# Nanobody design against an Arcobacter YdhG-like protein

The target was a YdhG-like domain-containing protein, possibly a single domain of it, from an unclassified Arcobacter. Its site was mainly a helical surface mixing hydrophobic and acidic side chains, bordered by acidic loops. All structures and binding outcomes here came from computation, not experiment.

Target sequence: MQYDIDINGPYKELFLYVRELLISFEDMSEKRTSHITSFHCEGSGICYIKTHDTGLTIAMFKGAYLKDEHTLFSGLGKTIRHMYMANKKDIKKDILLEYFQNAIVYNIEKEEKKLMAKLYKKNKVSY

Starting nanobody: QVQLVESGGGLVQAGGSLRLSCAASRRGYYFFVRAWFRQAPGKEREFVAKIEKFDGSTTYGDSVKGRFTISRDNAEYLVYLQMDSLKPEDTAVYYCAADYYNVYGTDESSFSYWGQGTQVTVSS

A model of the two together, with the target as the first chain:
Amino acid sequence: MQYDIDINGPYKELFLYVRELLISFEDMSEKRTSHITSFHCEGSGICYIKTHDTGLTIAMFKGAYLKDEHTLFSGLGKTIRHMYMANKKDIKKDILLEYFQNAIVYNIEKEEKKLMAKLYKKNKVSY
Amino acid sequence: QVQLVESGGGLVQAGGSLRLSCAASRRGYYFFVRAWFRQAPGKEREFVAKIEKFDGSTTYGDSVKGRFTISRDNAEYLVYLQMDSLKPEDTAVYYCAADYYNVYGTDESSFSYWGQGTQVTVSS
């Protein structure tokens, strides 16, 4: 598992620190694969985290749709945006928590839009 | 889906105290900011206080600073307004408000979710 690589490497303390922030959210679930350690909340993915030889990457699955108030996102992918840390001080704890919560809120708002569209379709049919 | 419900309003003598509560449904766990506003008869709605989720930062309107205290429980489903040294000019309908995102400043248009209000009447 990639998790075992991350917790036995030079950035294990940074990995575990960010992991603890993610699992501090009430309904956050963790999935471990051979490639990534990913986190899911409100029916969809939030991010994955992975160590490299220079630090930790936090890959926000829906990053292209999230507000980047603190200019932390990099990457040119269709939806994924990356944040990078070499140590705990690179990004303030409260800013990390804000970014993680914004991703959860995106999932919540997306589910609410689906429900409103379903209710609207029901109401049209009843005429 | 998210509901905000105020309680704890009533009639109180000047110099007295009152504690308002604002309950949110489970989705309220994700509110970044919780706030109180008030509206006296014939006046515009006025900012009272706000509290942020992660750093616990509080902001107060000038007319209530030092007398009112906003707080939250650890579950972040409830927000309180402790009102001390009440004056007749504190008479108003008090509304709780919230937003999922950070709110810069104190403008009512920045808050997306609102309760229906609770009446506070301070008699002289």
């Amino acid at each position: 598992m990639q998790y075992d690589i991350d917790i036995n490497g030079p950035y294990k303390e940074l990995f575990l620190y960010v992991r603890e922030l993610l699992i501090s959210f009430e309904d956050m679930s963790e999935k471990r694969t051979s490639h990534i350690t990913s986190f899911h909340c409100e029916g969809s993915g939030i991010c994955y985290i992975k160590t490299h030889d220079t630090g930790l990457t936090i890959a926000m699955f829906k990053g292209a749709y999230l507000k980047d108030e603190h200019t932390l996102f990099s990457g040119l992918g269709k939806t994924i945006r990356h944040m990078y840390m070499a140590n705990k001080k690179d990004i303030k704890k409260d800013i990390l928590l804000e970014y993680f919560q914004n991703a959860i809120v995106y999932n919540i708002e997306k589910e609410e839009k689906k429900l409103m569209a379903k209710l609207y379709k029901k109401n049209k049919v009843s005429y | 889906q998210v509901q905000l419900v105020e309680s704890g309003g009533g009639l109180v003598q000047a110099g007295g105290s009152l504690r308002l509560s604002c309950a949110a449904s489970r989705r309220g766990y994700y509110f970044f900011v919780r706030a109180w506003f008030r509206q006296a008869p014939g006046k515009e709605r006025e900012f009272v206080a706000k509290i942020e989720k992660f750093d616990g930062s509080t902001t107060y309107g000038d007319s209530v600073k030092g007398r009112f205290t906003i707080s939250r429980d650890n579950a972040e489903y409830l927000v309180y307004l402790q009102m001390d040294s009440l004056k007749p000019e504190d008479t108003a309908v008090y509304y709780c408000a919230a937003d999922y995102y950070n709110v810069y400043g104190t403008d009512e248009s920045s808050f997306s979710y609102w309760g229906q209000g609770t009446q506070v009447t301070v008699s002289s």

Numbering runs sequentially along each chain, not by an antibody scheme. Each variant was built on and compared with the template, the best design so far. Changed residues are always the binder's, and their contact partners the target's.

## 1. Y29G/F54I/Y113A

Tyr29 in CDR1 rested on Glu26, Phe54 in CDR2 lay against Phe25, Asp94, Leu97, Glu98 and Gln101, and Tyr113 in CDR3 grazed Glu112. The variant was predicted to bind far less strongly than the template. No reliable pose emerged; losing the well-surrounded Phe54 ring was a plausible cause.

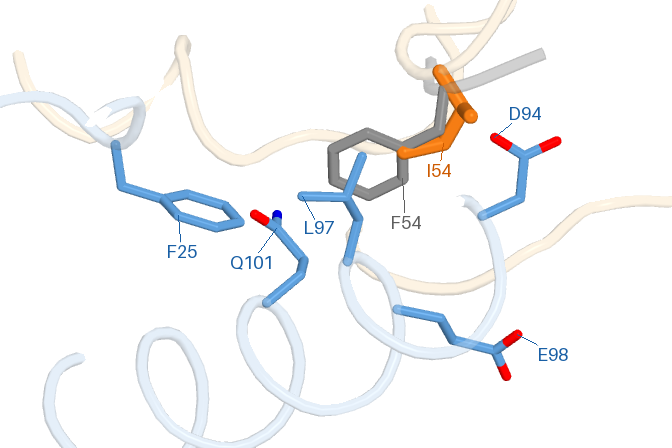
F54I beside target Phe25, Leu97 and Gln101, with the old side chain gray, the new orange and target residues blue. Throughout, dashed lines are the polar contacts of just the one model drawn; the description keeps to bonds found in a majority of the models.

## 2. Y101W/N102K/Y104K

In CDR3, Tyr101 contacted the target's Asn102 and Val105 and hydrogen-bonded to Glu109, while the binder's Asn102 and Tyr104 brushed Glu98 and Glu69, respectively. Predicted binding improved, and this became the template.

Trp101 kept the tyrosine's contacts, Lys102 found no stable partner, and Lys104 formed a salt bridge with Glu69 despite nearby target Lys67. Binder Arg27 also paired with Glu112. Added positive charge probably suited the acidic surface.

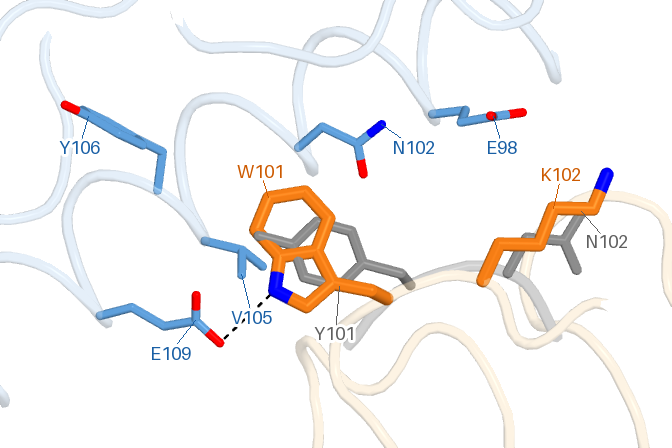
Y101W/N102K with target Glu98, Asn102, Val105 and Glu109.

## 3. D55I/Y100R

Asp55 in CDR2 sat near the like-charged Asp94, and Tyr100 in CDR3 leaned on Val105. The computed outcome was strongly positive for binding, and both changes were carried forward.

Ile55 packed against Asp94, while Arg100 kept Val105 and added a salt bridge to Glu112. Binder Trp101 reached Tyr106, though binder Arg27 lost Ile108 and Glu112. Relieving repulsion and adding a charge pair could both have helped.

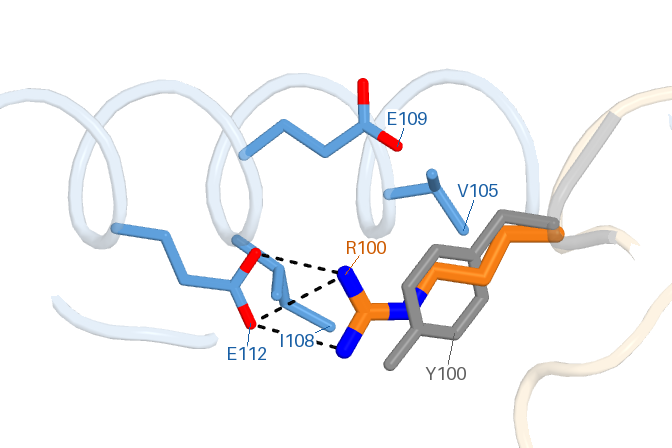
Y100R with target Val105, Ile108, Glu109 and Glu112.

## 4. F31R/R100Y/K104H

Phe31 in CDR1 skimmed Gln101, while Arg100 and Lys104 paired with Glu112 and Glu69. The modelled hold on the target became much looser. No dependable pose was found, perhaps because both salt bridges lost their positive partner.

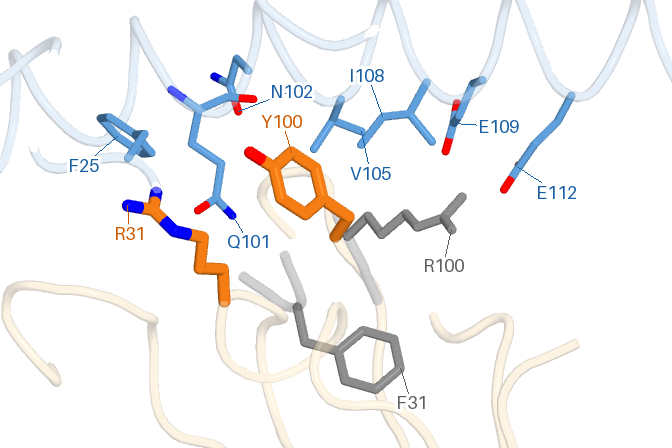
R100Y/F31R laid onto the template's pose, near target Gln101, Val105 and Glu112.

## 5. F31L/F54S/W101R

Phe31 lightly touched Gln101, Phe54 occupied the patch around Phe25 and Leu97, and Trp101 covered Asn102, Val105, Tyr106 and Glu109. The predicted verdict was sharply reduced binding. The pose was uncertain, and added positive charge apparently could not make up for the lost aromatic packing.

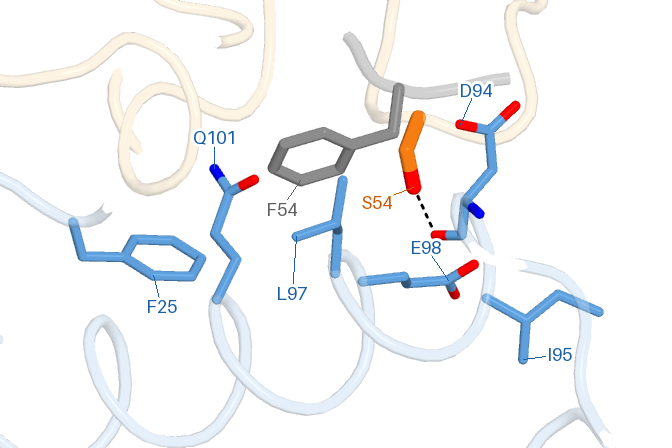
F54S with target Phe25, Asp94, Leu97 and Glu98.

## 6. Y29L/F32Q/R100L

Tyr29 lay on Glu26, Phe32 in CDR1 on Glu98, and Arg100 on Val105 and Glu112. This variant was expected to bind much more weakly than the template.

Leu29 made only glancing contacts, Gln32 hydrogen-bonded to Asn102, and Leu100 retained just Val105. Binder Arg26 and Arg27 gained salt bridges, but binder Phe54 slipped off Phe25 and Asp94. Weakened anchoring at positions 54 and 100 may have outweighed those gains.

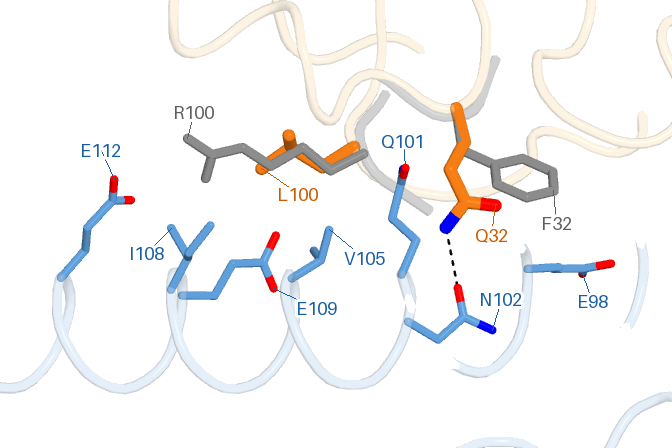
R100L/F32Q with target Glu98, Asn102, Val105 and Glu112.

## 7. F32I/W101A/K102N

Phe32 contacted Glu98, Trp101 spanned Asn102 to Glu109, and Lys102 by now had a salt bridge to Glu98. Predicted binding fell steeply.

Ala101 held no lasting contact, the other new side chains only grazed the target, and binder Glu52 sat near Glu98. Lost packing and a poorer charge match were likely contributors.

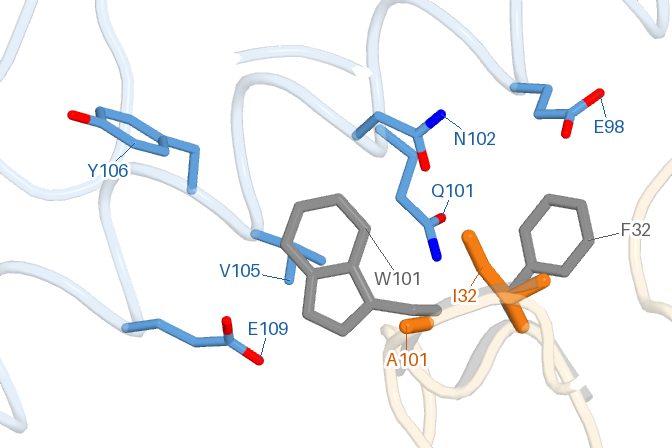
W101A/F32I with target Glu98, Asn102, Val105 and Tyr106.

## 8. Y29V/F32I/R100E

Tyr29 and Phe32 rested on Glu26 and Glu98, and Arg100 paired with Glu112. The computed result was heavily negative for binding. No clear pose resulted; Glu100 would presumably repel the target's Glu112.

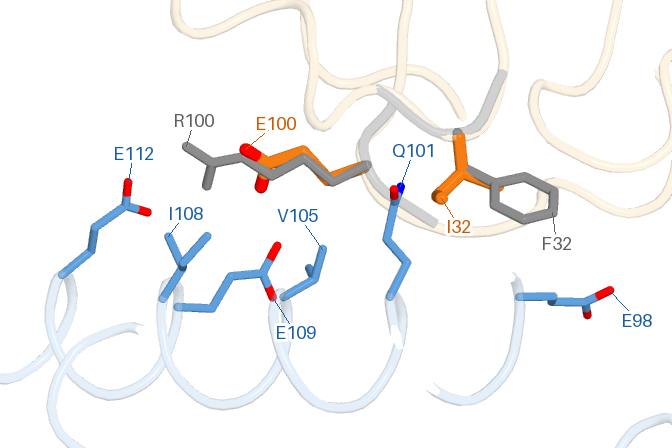
R100E/F32I laid onto the template's pose, near target Glu98, Glu109 and Glu112.

## 9. K53R/R100L/K102M

Lys53 in CDR2 hydrogen-bonded to Gln101, while Arg100 and Lys102 bridged to Glu112 and Glu98. The predicted grip loosened greatly. The model gave no trustworthy pose, plausibly because leucine and methionine cannot form salt bridges.

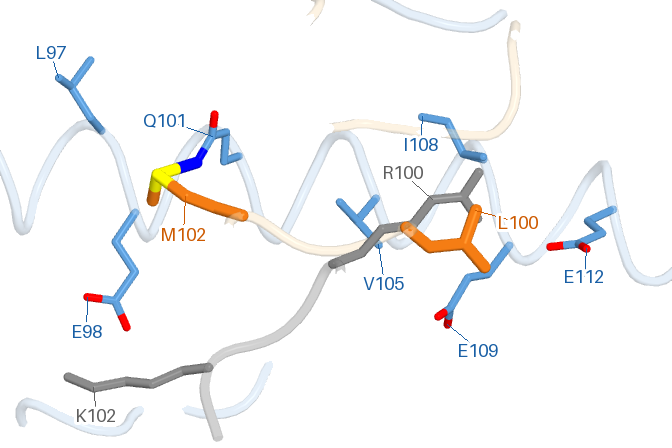
R100L/K102M with target Glu98, Val105 and Glu112.

## 10. Y29F/K53H/R100N

Tyr29 touched Glu26, Lys53 bonded to Gln101, and Arg100 engaged Val105 and Glu112. The computed verdict was much weaker binding. Placement was unreliable, possibly because histidine and asparagine lack the reach and steady charge of the residues they replaced.

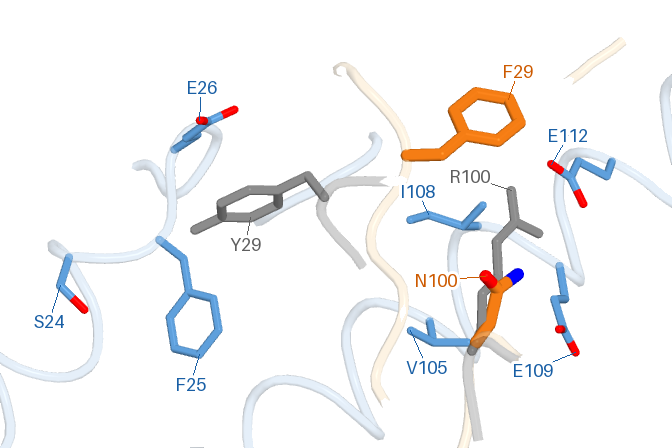
Y29F/R100N laid onto the template's pose, near target Glu26, Val105 and Glu112.

## 11. R100G/K104R

Arg100 met Val105 and Glu112, and Lys104 sat between Glu69 and Lys67. The variant was modelled as binding far less tightly, without a credible pose. Since position 104 stayed positive, removing the side chain at 100 seemed the likelier cause.

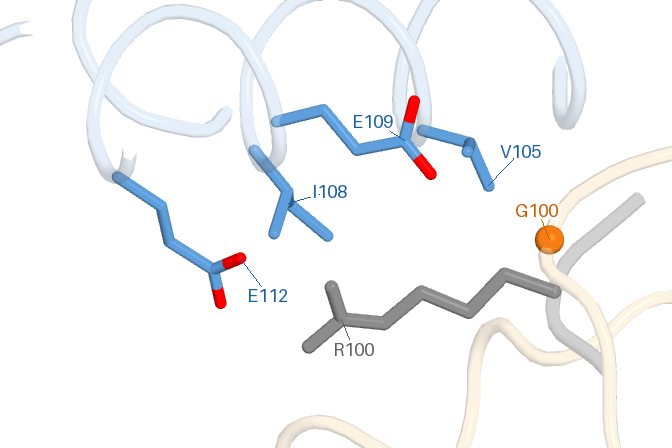
R100G with target Val105, Ile108 and Glu112.

## 12. R26H/Y29R/F32A

In CDR1, Arg26 had no consistent partner in this template, Tyr29 lay on Glu26, and Phe32 on Glu98. Predicted binding improved, making this the template.

His26 packed against and hydrogen-bonded to Glu26, Arg29 formed salt bridges with Asp27 and Glu42, and Ala32 merely brushed Gln101. Binder Tyr30 gained a hydrogen bond to Asp27, and binder Lys104 no longer crowded Lys67. A better match to the acidic loops probably drove the gain, and the ring at 32 was dispensable here.

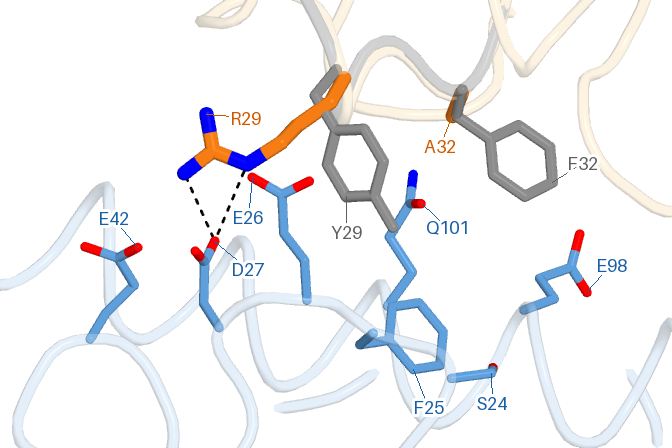
Y29R/F32A with target Glu26, Asp27, Glu42 and Glu98.

## 13. F54L/K104Y

Phe54 filled its patch around Phe25 and Leu97, and Lys104 paired with Glu69. The computed outcome was markedly unfavorable for binding. The pose was unresolved; leucine may not substitute for a flat ring, though the lost salt bridge could also have been responsible.

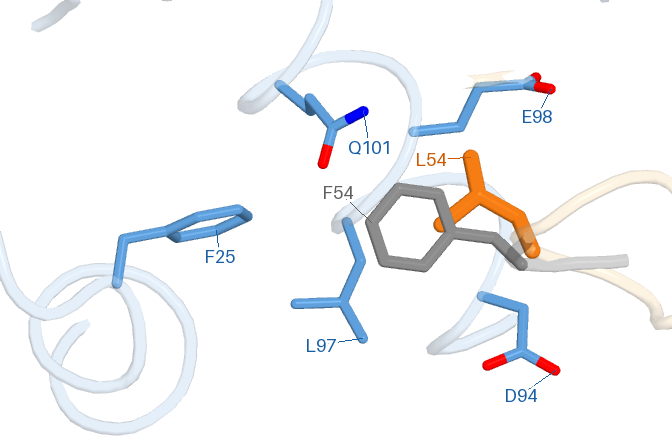
F54L laid onto the template's pose, near target Phe25, Leu97 and Gln101.

## 14. R29H/K53L/W101M

Arg29 bridged Asp27 and Glu42, Lys53 bonded to Gln101, and Trp101 packed along the helix while bonding to Glu109. The expected hold was far looser. No convincing pose appeared, perhaps because polar contacts were weakened in all three CDRs.

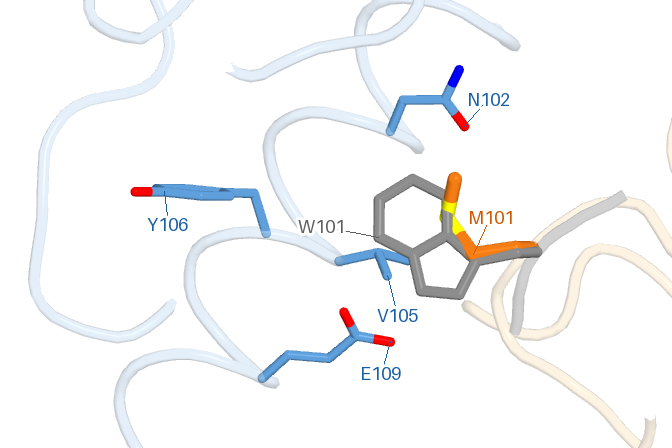
W101M with target Asn102, Val105, Tyr106 and Glu109.

## 15. H26N/Y30D/K53A

His26 engaged Glu26 and Lys53 engaged Gln101. Tyr30 in CDR1 lay against Gln101, Ile104 and Ile108, hydrogen-bonding to Asp27 and making a backbone hydrogen bond with Gln101. The predicted verdict was greatly reduced binding. The pose was doubtful, and aspartate seemed ill suited to a hydrophobic patch beside the target's Asp27.

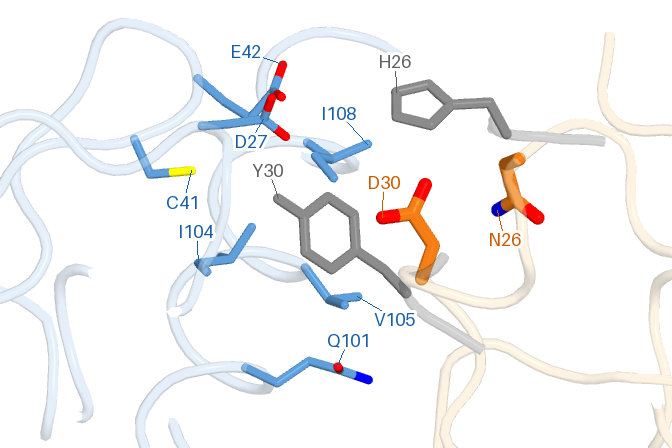
Y30D/H26N laid onto the template's pose, near target Asp27, Ile104 and Ile108.

## 16. F54S/R100I/K102D

Phe54 covered the Leu97 patch, Arg100 paired with Glu112, and Lys102 now bridged both Glu69 and Glu98. The variant was predicted to bind much less strongly. It had no settled pose, plausibly from losing a ring and salt bridges while placing an acid among acids.

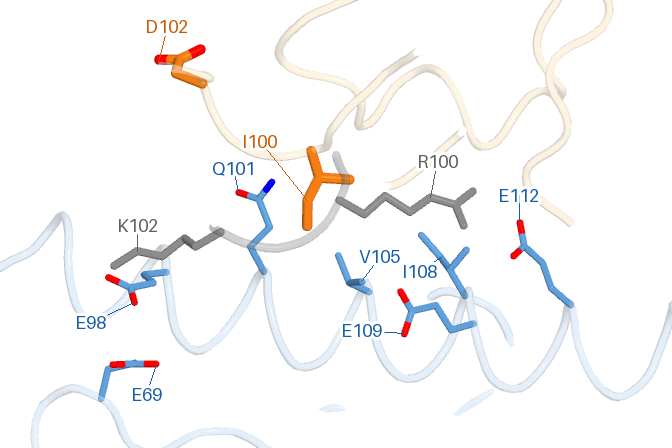
R100I/K102D with target Glu69, Glu98, Val105 and Glu112.

## 17. R29Y/A32Y/W101Y

Arg29 paired with Asp27 and Glu42, Ala32 grazed Gln101, and Trp101 contacted Asn102, Val105, Tyr106 and Glu109. Predicted binding was reduced.

Tyr29 traded its predecessor's salt bridges for packing and a hydrogen bond to the Glu26 backbone. Tyr32 rested on Glu98, and Tyr101 lost Tyr106. Binder Ile55 regained Asp94, while binder His26, Tyr30 and Phe54 shed contacts. The missing salt bridges probably contributed.

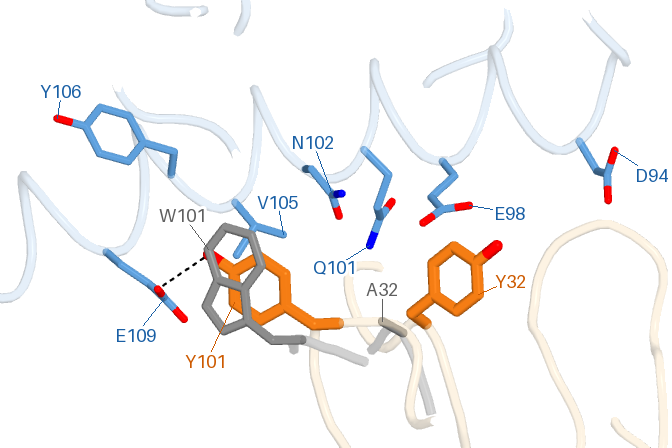
W101Y/A32Y with target Glu98, Asn102, Val105 and Tyr106.

## The resulting design

Variant 12 was the best overall, with a confidently modelled interface and far better predicted binding than the start. It carried R26H/Y29R/F32A/D55I/Y100R/Y101W/N102K/Y104K.

Final sequence: QVQLVESGGGLVQAGGSLRLSCAASHRGRYFAVRAWFRQAPGKEREFVAKIEKFIGSTTYGDSVKGRFTISRDNAEYLVYLQMDSLKPEDTAVYYCAADRWKVKGTDESSFSYWGQGTQVTVSS

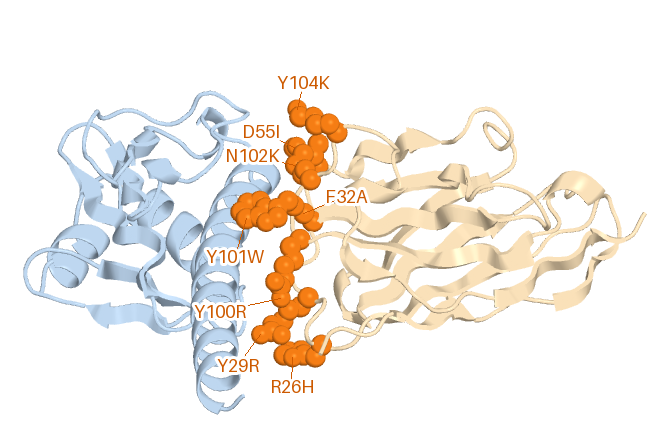
The final complex, target pale blue and binder pale orange, with side chains that differ from the start as orange spheres.

## What the target wants

Changes always came in groups, so single-position preferences remain inferences. The predictions favored three aromatic anchors on the binder: Tyr30 against the target's Ile104 and Ile108, Phe54 against Phe25 and Leu97, and Trp101 over Val105 and Tyr106.

Around these, they favored long, positive side chains facing target acids: Arg29 toward Asp27 and Glu42, Arg100 toward Glu112, Lys102 toward Glu69 and Glu98, and Lys104 toward Glu69. Binder His26 and Lys53 supplied hydrogen bonds to Glu26 and Gln101, and position 32 could be small.

The predictions argued against shrinking the anchors, replacing Arg100 or Lys53, and placing acids at binder positions 30, 55, 100 or 102.